Binder Replacements Against the LexA Repressor DNA-Binding Domain-Containing Protein

The target is LexA repressor DNA-binding domain-containing protein.

Target sequence: MCRAEHLTDIQERVLRCIRQAIVDGGEAPTVREIEVEVGLRSQSSVYCQLVELETKRAIVRTPGRARGIRLA

Starting minibinder sequence: NNHYELNIELKLGKDGVTVLVEVEDENGEKKTANIIVPLSEIKELQEDSSVRVKYIKEAEKQMGVDFSEEQLKFFGDMFVDLVDEEIEENLQ

A model of the two together, with the target as the first chain:
């Protein structure tokens, strides 16, 4: 039985940033690029959102790769 | 766990990757650490999580903060991604 994933407002903004970067340039954004675009107060806050998005299966990450984010 | 906001500034230089770590705790107090990752250790940093954690523990010591084991792993993973980004930007 499937349930729709619920994203917070900030998670939706981060996911939108990721989608737009892939559409526009063919590559995922880096953490620094997401921080600038979304306006989070720290890199750790960005990284926390990425971990949550991965847990919610909205993205997949390749650890140790700066542009390792892919849409699920 | 304590609520830390962590920022890392990285610069590839002649001695390796210079790492400035800044944390802000829930009281708004800021602490900093300075670390250098030698170029000879970059590959191991990327391949071995204990190497990443070693550097995060050095930053922890300089700043006088107390990270949990979960925080050490989290910041270590964040750290290695940021190092990879800095190196890739300087290869172009």
């Amino acid at each position: 039985m499937c349930r729709a994933e619920h994203l917070t407002d900030i998670q939706e903004r981060v996911l939108r940033c990721i989608r737009q970067a892939i559409v526009d340039g063919g590559e995922a954004p880096t953490v620094r690029e997401i921080e600038v675009e979304v306006g989070l107060r720290s890199q750790s806050s960005v990284y926390c959102q990425l971990v949550e998005l991965e847990t919610k299966r909205a993205i997949v990450r390749t650890p140790g790769r700066a542009r390792g984010i892919r849409l699920a | 766990n304590n609520h830390y906001e962590l920022n890392i500034e990285l610069k590839l230089g002649k001695d390796g990757v210079t790492v400035l770590v800044e944390v802000e705790d829930e009281n708004g107090e800021k602490k900093t650490a300075n670390i250098i990752v030698p170029l000879s250790e970059i590959k191991e940093l990327q391949e071995d999580s204990s190497v990443r954690v070693k550097y995060i523990k050095e930053a922890e010591k300089q700043m006088g903060v107390d990270f949990s084991e979960e925080q050490l792993k989290f910041f270590g993973d964040m750290f290695v991604d940021l190092v990879d980004e800095e190196i890739e930007e300087n290869l172009q």

Every structure and binding outcome here is a computer prediction, and none has been measured.

1. What happens with aspartate in place of Glu5, on the binder's first strand? Result: The variant performs about the same in silico, so the starting sequence remains the working design. Like glutamate, aspartate forms a salt bridge with target Arg41 and hydrogen bonds with target Ser42 and Ser45. Its acidic group sits one carbon nearer the backbone but still reaches these partners.

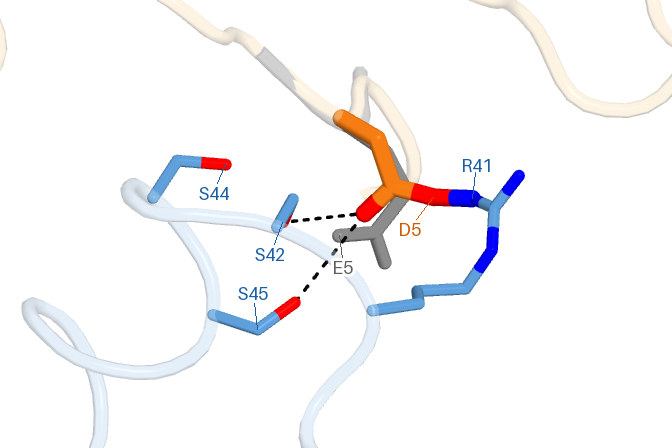
Aspartate in place of binder Glu5, with the old side chain gray, the new one orange, and target Arg41, Ser42, Ser44 and Ser45 blue. These views use one predicted model apiece and draw its polar contacts as dashes; a bond that most other predictions lack is treated as absent in the text.

2. How does tyrosine fare in place of Leu10, further along that strand? Result: It underperforms the working design in silico and is dropped. Leucine only grazes target Arg32. The tyrosine cannot be placed reliably, so the contacts do not explain the decline.

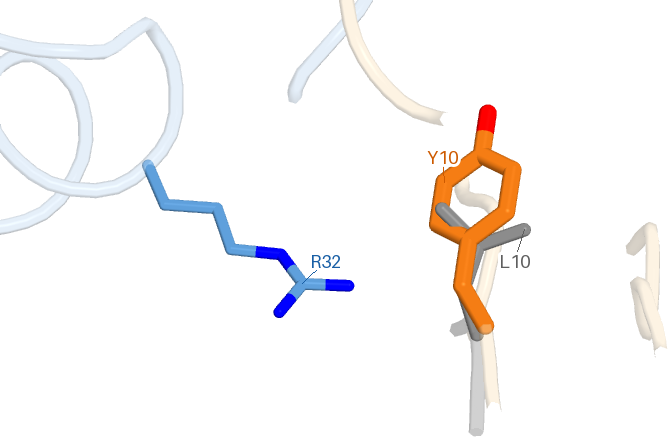
Tyrosine in place of binder Leu10, with target Arg32.

3. What about leucine in place of Met78, on the binder's third helix? Result: This variant outperforms in silico by a wide margin and becomes the working design. Methionine rests against target Gln43, Ser44 and Tyr47. Leucine keeps those contacts and adds target Val31, while binder Asp77 comes to lie against target Pro63. Both side chains are hydrophobic, but leucine is branched and less flexible, so it may fill this space more snugly while giving up less freedom of movement.

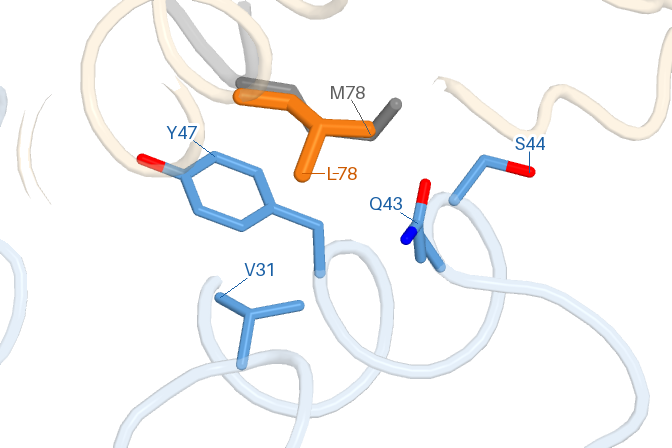
Leucine in place of binder Met78, with target Val31, Gln43, Ser44 and Tyr47.

4. What follows from valine in place of Ile8, on the binder's first strand? Result: Predicted binding is essentially unchanged, and isoleucine stays. Either residue hydrogen bonds to target Gln43 through its backbone, which probably explains why trimming a carbon from the side chain matters so little.

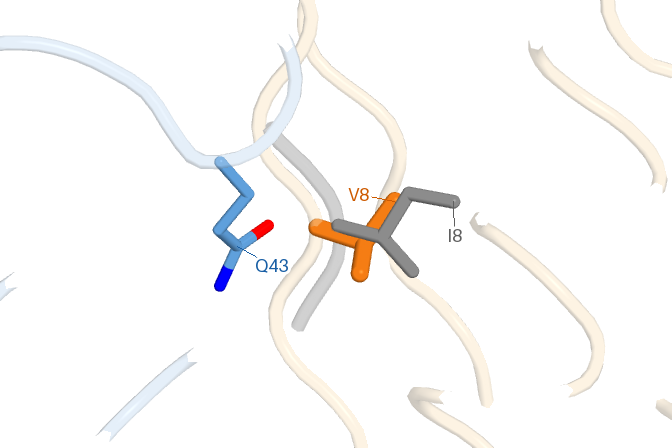
Valine in place of binder Ile8, with target Gln43.

5. How does the binder respond to alanine in place of Asp84, on its third helix? Result: It outperforms the working design in silico, and Ala84 is carried forward. Aspartate lies along the target loop at Gly64, Arg65 and Ala66, hydrogen bonding to the backbone of Ala66. Alanine simply touches Arg65 and Ala66. Elsewhere, binder Gln46 gains a hydrogen bond to the target Gly64 backbone, and binder Val80 and Leu82 meet target Pro63 and Arg32 respectively, though binder Glu85 loses its hydrogen bond to target Thr30. A small, uncharged side chain may let the helix settle better against the loop.

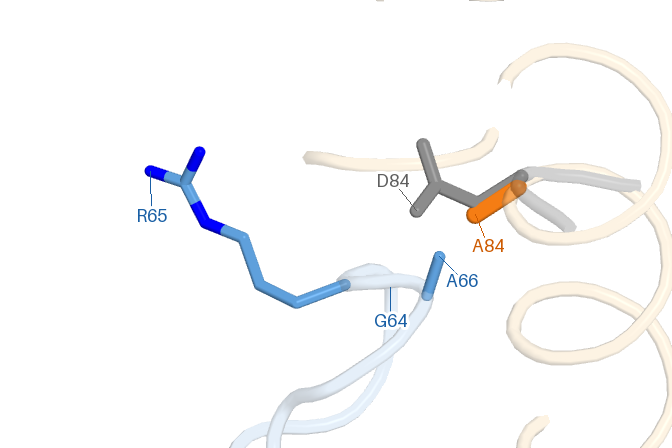
Alanine in place of binder Asp84, with target Gly64, Arg65 and Ala66.

6. And valine in place of Asp77, on the same helix? Result: The variant underperforms badly in silico, so aspartate remains. Both residues touch target Tyr47 and Pro63, but with valine the backbone hydrogen bond to Tyr47 disappears. Binder Asp81 also loses its hydrogen bond to that tyrosine, while binder Phe74 parts from target Ser44 and binder Val80 from target Pro63. Valine branches close to the backbone and is a poor helix former, so it may disturb this whole stretch.

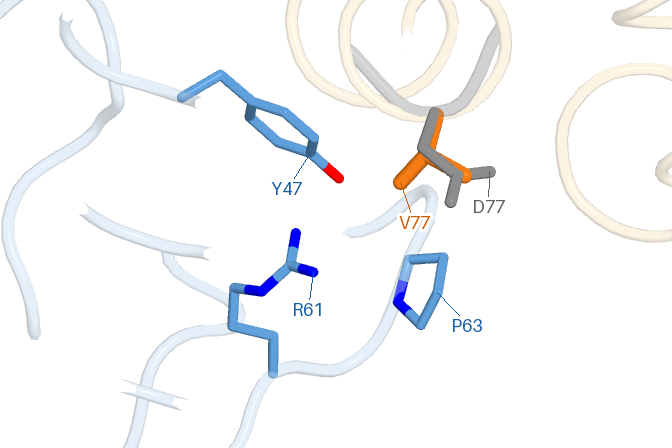
Valine in place of binder Asp77, with target Tyr47, Arg61 and Pro63.

7. What does aspartate do in place of Glu89, late in the binder's third helix? Result: The two designs come out about level in silico, and glutamate is retained. The shorter acid preserves the salt bridge with target Arg32, although binder Glu85 stops packing against that arginine. Length appears to matter little here when the charge is kept.

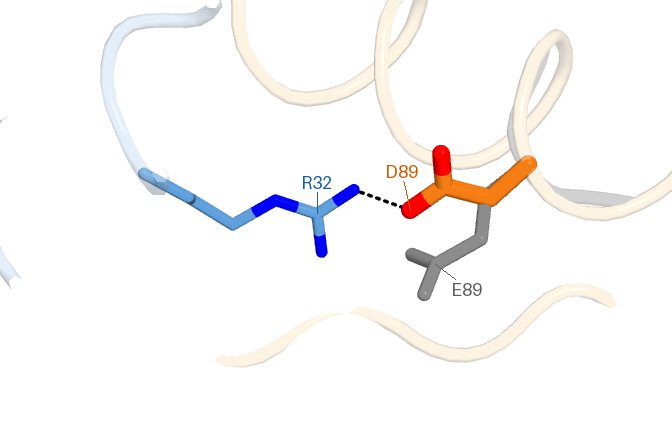
Aspartate in place of binder Glu89, with target Arg32.

8. What should we expect from asparagine in place of Val80, also on that helix? Result: It roughly matches the working design in silico and is not adopted. Valine sits against target Pro63 and Gly64, whereas asparagine only brushes Gly64. Hydrogen bonds from binder Gln46 to target Gly64 and from the binder Asp77 backbone to target Tyr47 are lost, as is the contact of binder Phe74 with target Val51. The contacts do not show why these losses cost so little.

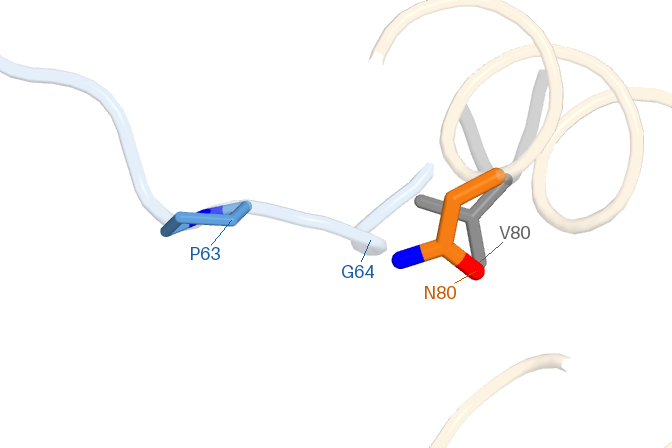
Asparagine in place of binder Val80, with target Pro63 and Gly64.

9. How about phenylalanine in place of Asp81, the next binder residue? Result: By a large margin, it underperforms in silico, and Asp81 stays. Aspartate hydrogen bonds to both target Tyr47 and the target Gly64 backbone. The phenyl ring touches a broad patch, including target Val31, Tyr47, Arg61, Pro63 and Ile69, but can make neither bond. Binder Asp77 also loses its backbone bond to target Tyr47, and binder Leu82 and Glu85 lose contacts with target Arg32. Extra packing seems a poor substitute for a well-placed polar group.

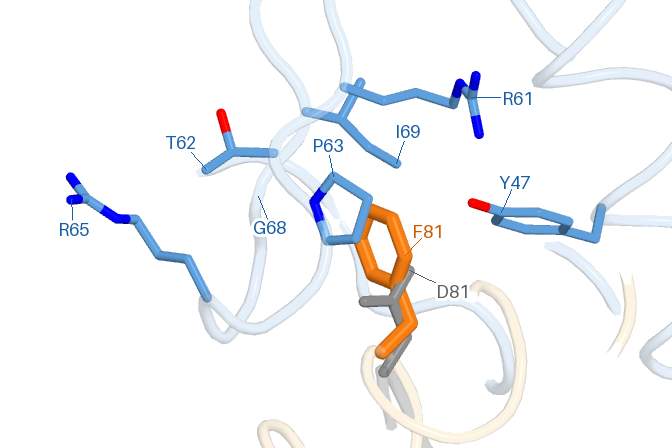
Phenylalanine in place of binder Asp81, with target residues including Tyr47, Arg61, Pro63 and Ile69.

10. Back on the binder's first strand, what comes of glutamine in place of Leu6? Result: The replacement underperforms severely in silico and is discarded. Leucine holds target Ser44 through its main chain, including a backbone-to-backbone hydrogen bond. Glutamine touches Ser44 and bonds to it by its side chain, but the main-chain bonds vanish. Binder Glu5 and Asn7 also stop packing against target Ser42, and Glu5 loses its bond to target Ser45. Leucine may serve mainly to keep the strand in position.

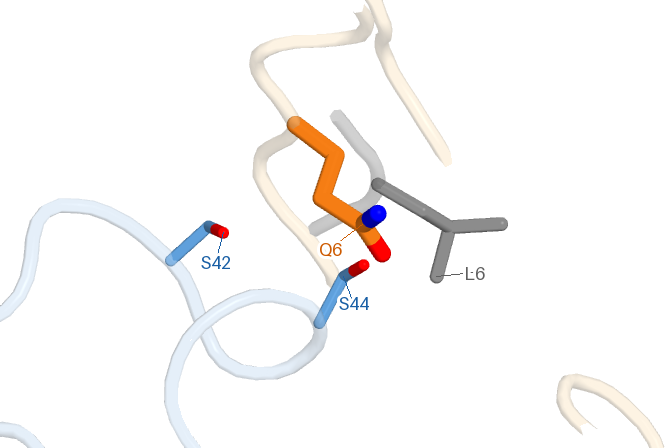
Glutamine in place of binder Leu6, with target Ser42 and Ser44.

11. What is the effect of phenylalanine in place of binder Leu78? Result: In silico it underperforms the working design heavily, so leucine is kept. The ring meets target Gln43, Ser44 and Tyr47, just as leucine now does. Around it, however, binder Phe74 loses target Ser44, and binder Asp77 loses both its backbone bond to target Tyr47 and its contact with target Pro63. The ring is probably too bulky, displacing its neighbours as it fits itself in.

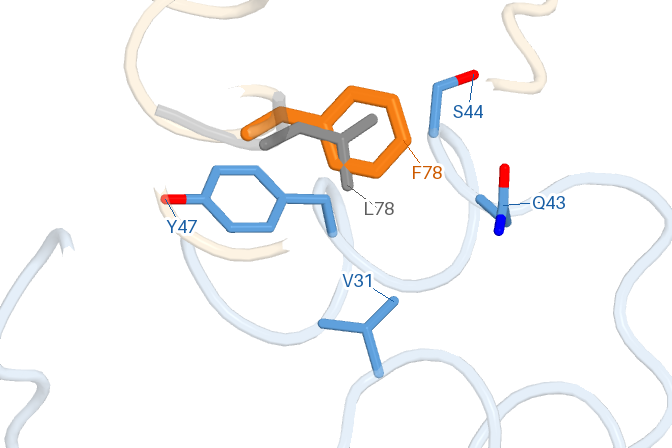
Phenylalanine in place of binder Leu78, with target Val31, Gln43, Ser44 and Tyr47.

12. With Ala84 now in the binder, how does valine perform in place of Ile8? Result: Again there is no appreciable difference in silico, and the working design stands. The backbone hydrogen bond to target Gln43 persists. Binder Glu85 stops packing against target Arg32, apparently at little cost, as in trial 7.

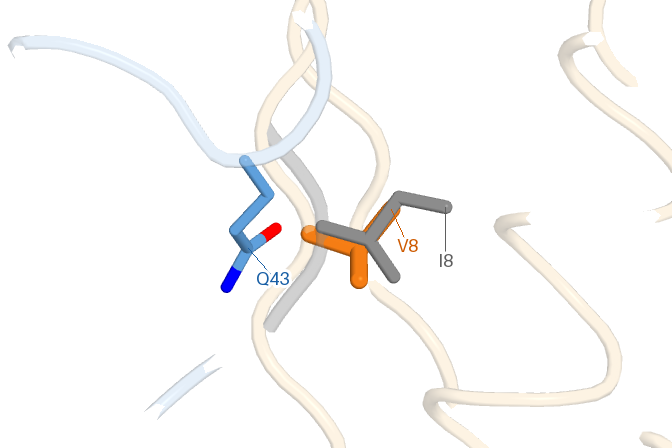
Valine in place of binder Ile8, shown with target Gln43.

13. What happens with lysine in place of Gln46, on the binder's first helix? Result: Lysine underperforms in silico and is set aside. Glutamine hydrogen bonds to the backbone of target Gly64, while lysine only leans against that residue. Binder Ala84 gains contact with Gly64 too, but binder Leu82 and Glu85 lose contacts with target Arg32. A positive charge may be unwelcome beside a target loop that carries Arg65 and Arg67.

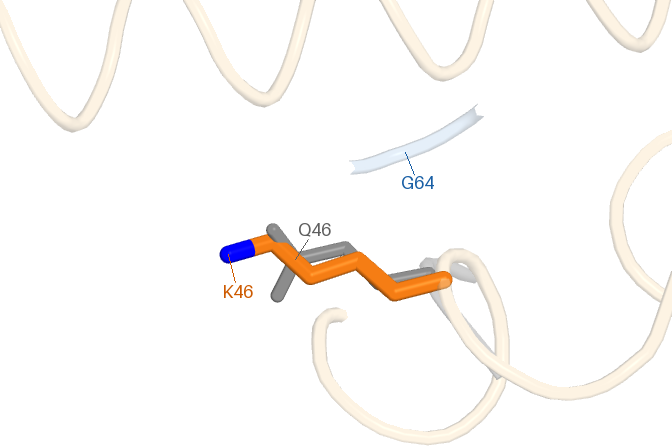
Lysine in place of binder Gln46, with target Gly64.

14. How does asparagine do in place of Leu82, on the binder's third helix? Result: It greatly underperforms in silico, leaving Leu82 in the working design. Leucine nestles against target Val31, Arg32 and Gln43, and asparagine exchanges all that packing for a hydrogen bond to Gln43. Binder Glu85 also loses its hold on target Val31 and the Arg32 backbone. New contacts from binder Ile8 to target Arg32 and from binder Ala84 to target Gly64 do not compensate, suggesting that this site needs a nonpolar surface.

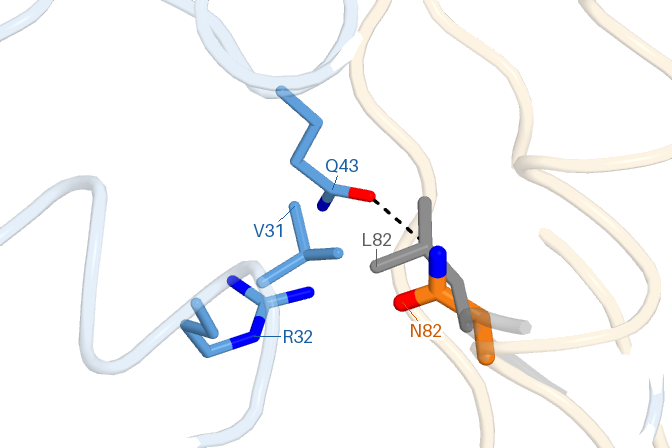
Asparagine in place of binder Leu82, with target Val31, Arg32 and Gln43.

15. What about phenylalanine in place of binder Gln46? Result: The variant is on a par with the working design in silico, and glutamine stays. Like lysine, phenylalanine trades the hydrogen bond to target Gly64 for simple contact, and here binder Val80 also loses target Pro63. The bond therefore looks dispensable, which suggests that lysine's penalty comes from its charge or the accompanying changes at target Arg32.

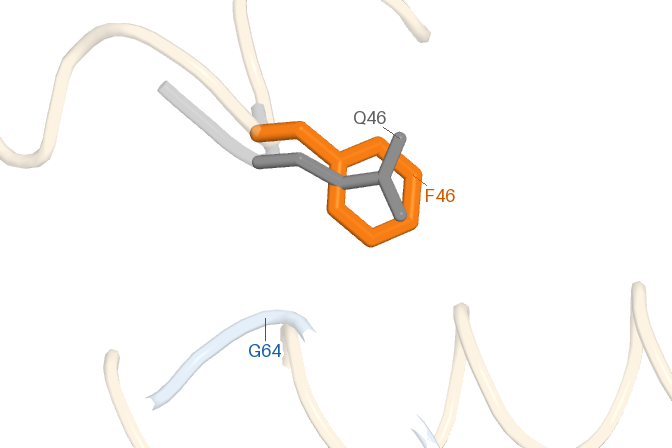
Phenylalanine in place of binder Gln46, with target Gly64.

16. What follows from alanine in place of binder Val80? Result: Alanine outperforms valine in silico and joins the working design. It gives up valine's packing against target Pro63 and Gly64, only skimming the latter, and binder Gln46 loses its bond to Gly64. Meanwhile binder Arg52 reaches target Pro63, the backbone of binder Glu85 bonds to target Arg32, and binder Glu88 no longer sits near the like charge of target Glu27. Asparagine also gives up the packing, with no benefit, so alanine's small size or its preference for helices may be what helps.

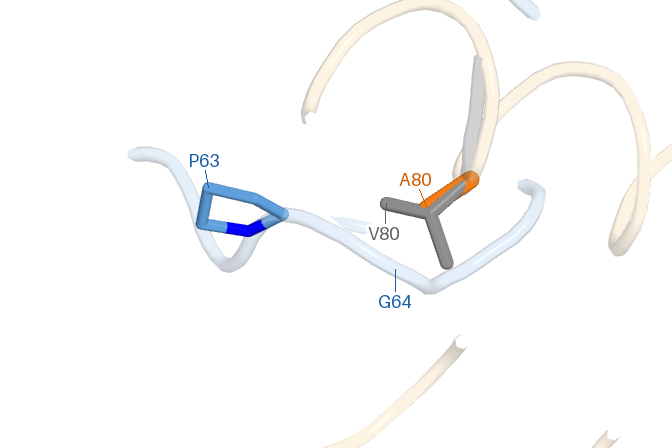
Alanine in place of binder Val80, with target Pro63 and Gly64.

17. How does valine fare in place of binder Leu78? Result: It underperforms sharply in silico and is not kept. Leucine spans target Gln43, Ser44 and Tyr47, but valine reaches only Tyr47. Binder Arg52 and Asp77 lose target Pro63, and binder Phe74 loses target Val51, although binder Leu6 gains a backbone bond with target Gln43. Taken with methionine and phenylalanine, this suggests that being hydrophobic is not enough: length and shape must fit too.

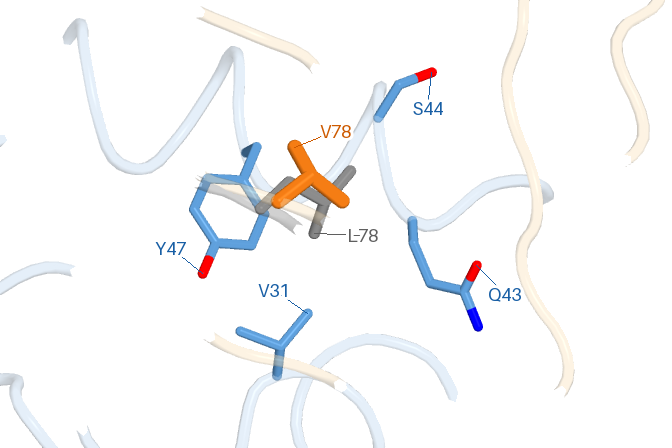
Valine in place of binder Leu78, with target Val31, Gln43, Ser44 and Tyr47.

18. What does glutamine do in place of binder Leu82? Result: This replacement underperforms in silico, so leucine remains. Glutamine hydrogen bonds to target Arg32 and Gln43 and still rests on Gln43, but lacks leucine's packing against target Val31 and Arg32. The backbone of binder Glu85 also loses its bond to Arg32. As with asparagine, polar bonds seem not to repay the lost packing, though the longer side chain may soften the loss.

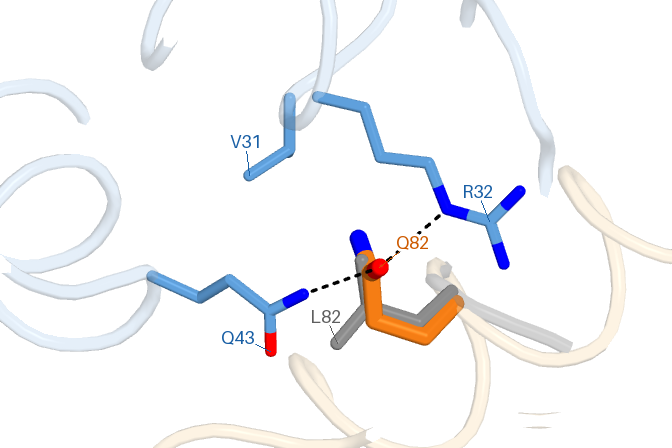
Glutamine in place of binder Leu82, with target Val31, Arg32 and Gln43.

19. What comes of tyrosine in place of binder Leu6? Result: The variant underperforms the working design in silico and is dropped. Tyrosine lies against target Ser44 without leucine's main-chain hydrogen bonds, and binder Asn7 loses its contact with target Ser42 and its bond to the target Gln43 backbone. As with glutamine here, a new side chain appears to shift the strand out of alignment.

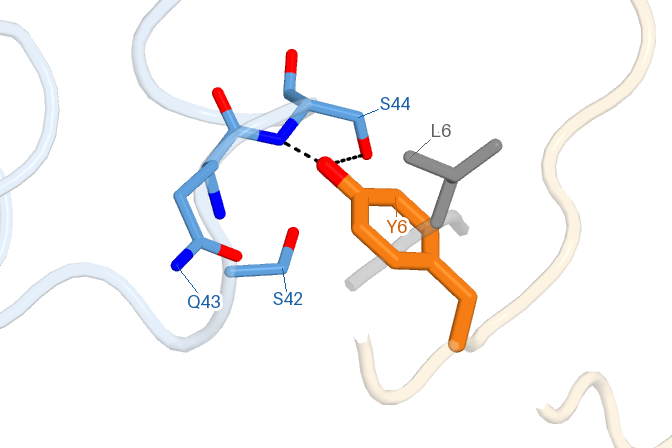
Tyrosine in place of binder Leu6, with target Ser42, Gln43 and Ser44.

The best design overall is the working design from trial 16, with leucine in place of Met78, alanine in place of Val80 and alanine in place of Asp84. It far outperforms the start in silico, and its interface is predicted with confidence.

Final sequence: NNHYELNIELKLGKDGVTVLVEVEDENGEKKTANIIVPLSEIKELQEDSSVRVKYIKEAEKQMGVDFSEEQLKFFGDLFADLVAEEIEENLQ

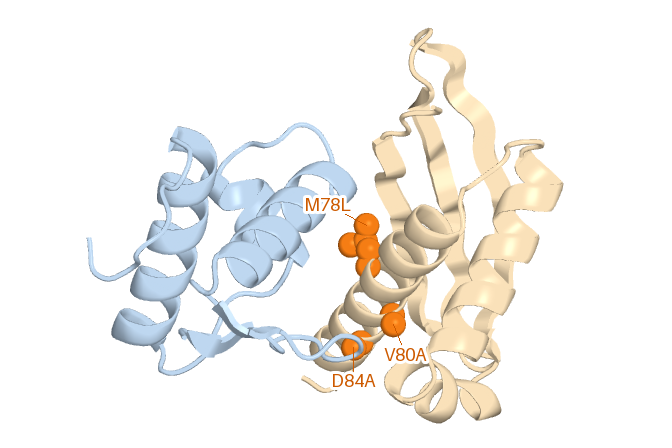
The whole final complex, with the target pale blue, the binder pale orange and the side chains that differ from the start as orange spheres.

What does this target want from a binder? The predictions favor a helix that brings hydrophobic side chains to its surface: binder Phe74 and Leu78 around target Ser44 and Tyr47, and binder Leu82 against target Val31, Arg32 and Gln43. Leucine is the best residue tried at both 78 and 82. Beside the target loop from Pro63 to Ala66, the predictions prefer alanine at binder positions 80 and 84, with aspartate kept at 77 and at 81, where it links target Tyr47 to that loop.

Acidic residues meet the target's arginines in the modelled complex, with binder Glu85, Glu86 and Glu89 pairing with target Arg32, and binder Glu88 with target Arg67. The binder's first strand, from Glu5 to Ile8, follows target Ser42 to Ser44, largely through backbone hydrogen bonds, and does best with leucine at 6. Aspartate is tolerated at binder positions 5 and 89, valine at 8 and phenylalanine at 46.

On the binder, the predictions disfavor phenylalanine or valine at 78, polar amides at 82, valine at 77, phenylalanine at 81, lysine at 46, tyrosine at 10, and glutamine or tyrosine at 6. They generally favor a side chain that fits its own site while leaving its neighbours' key contacts intact.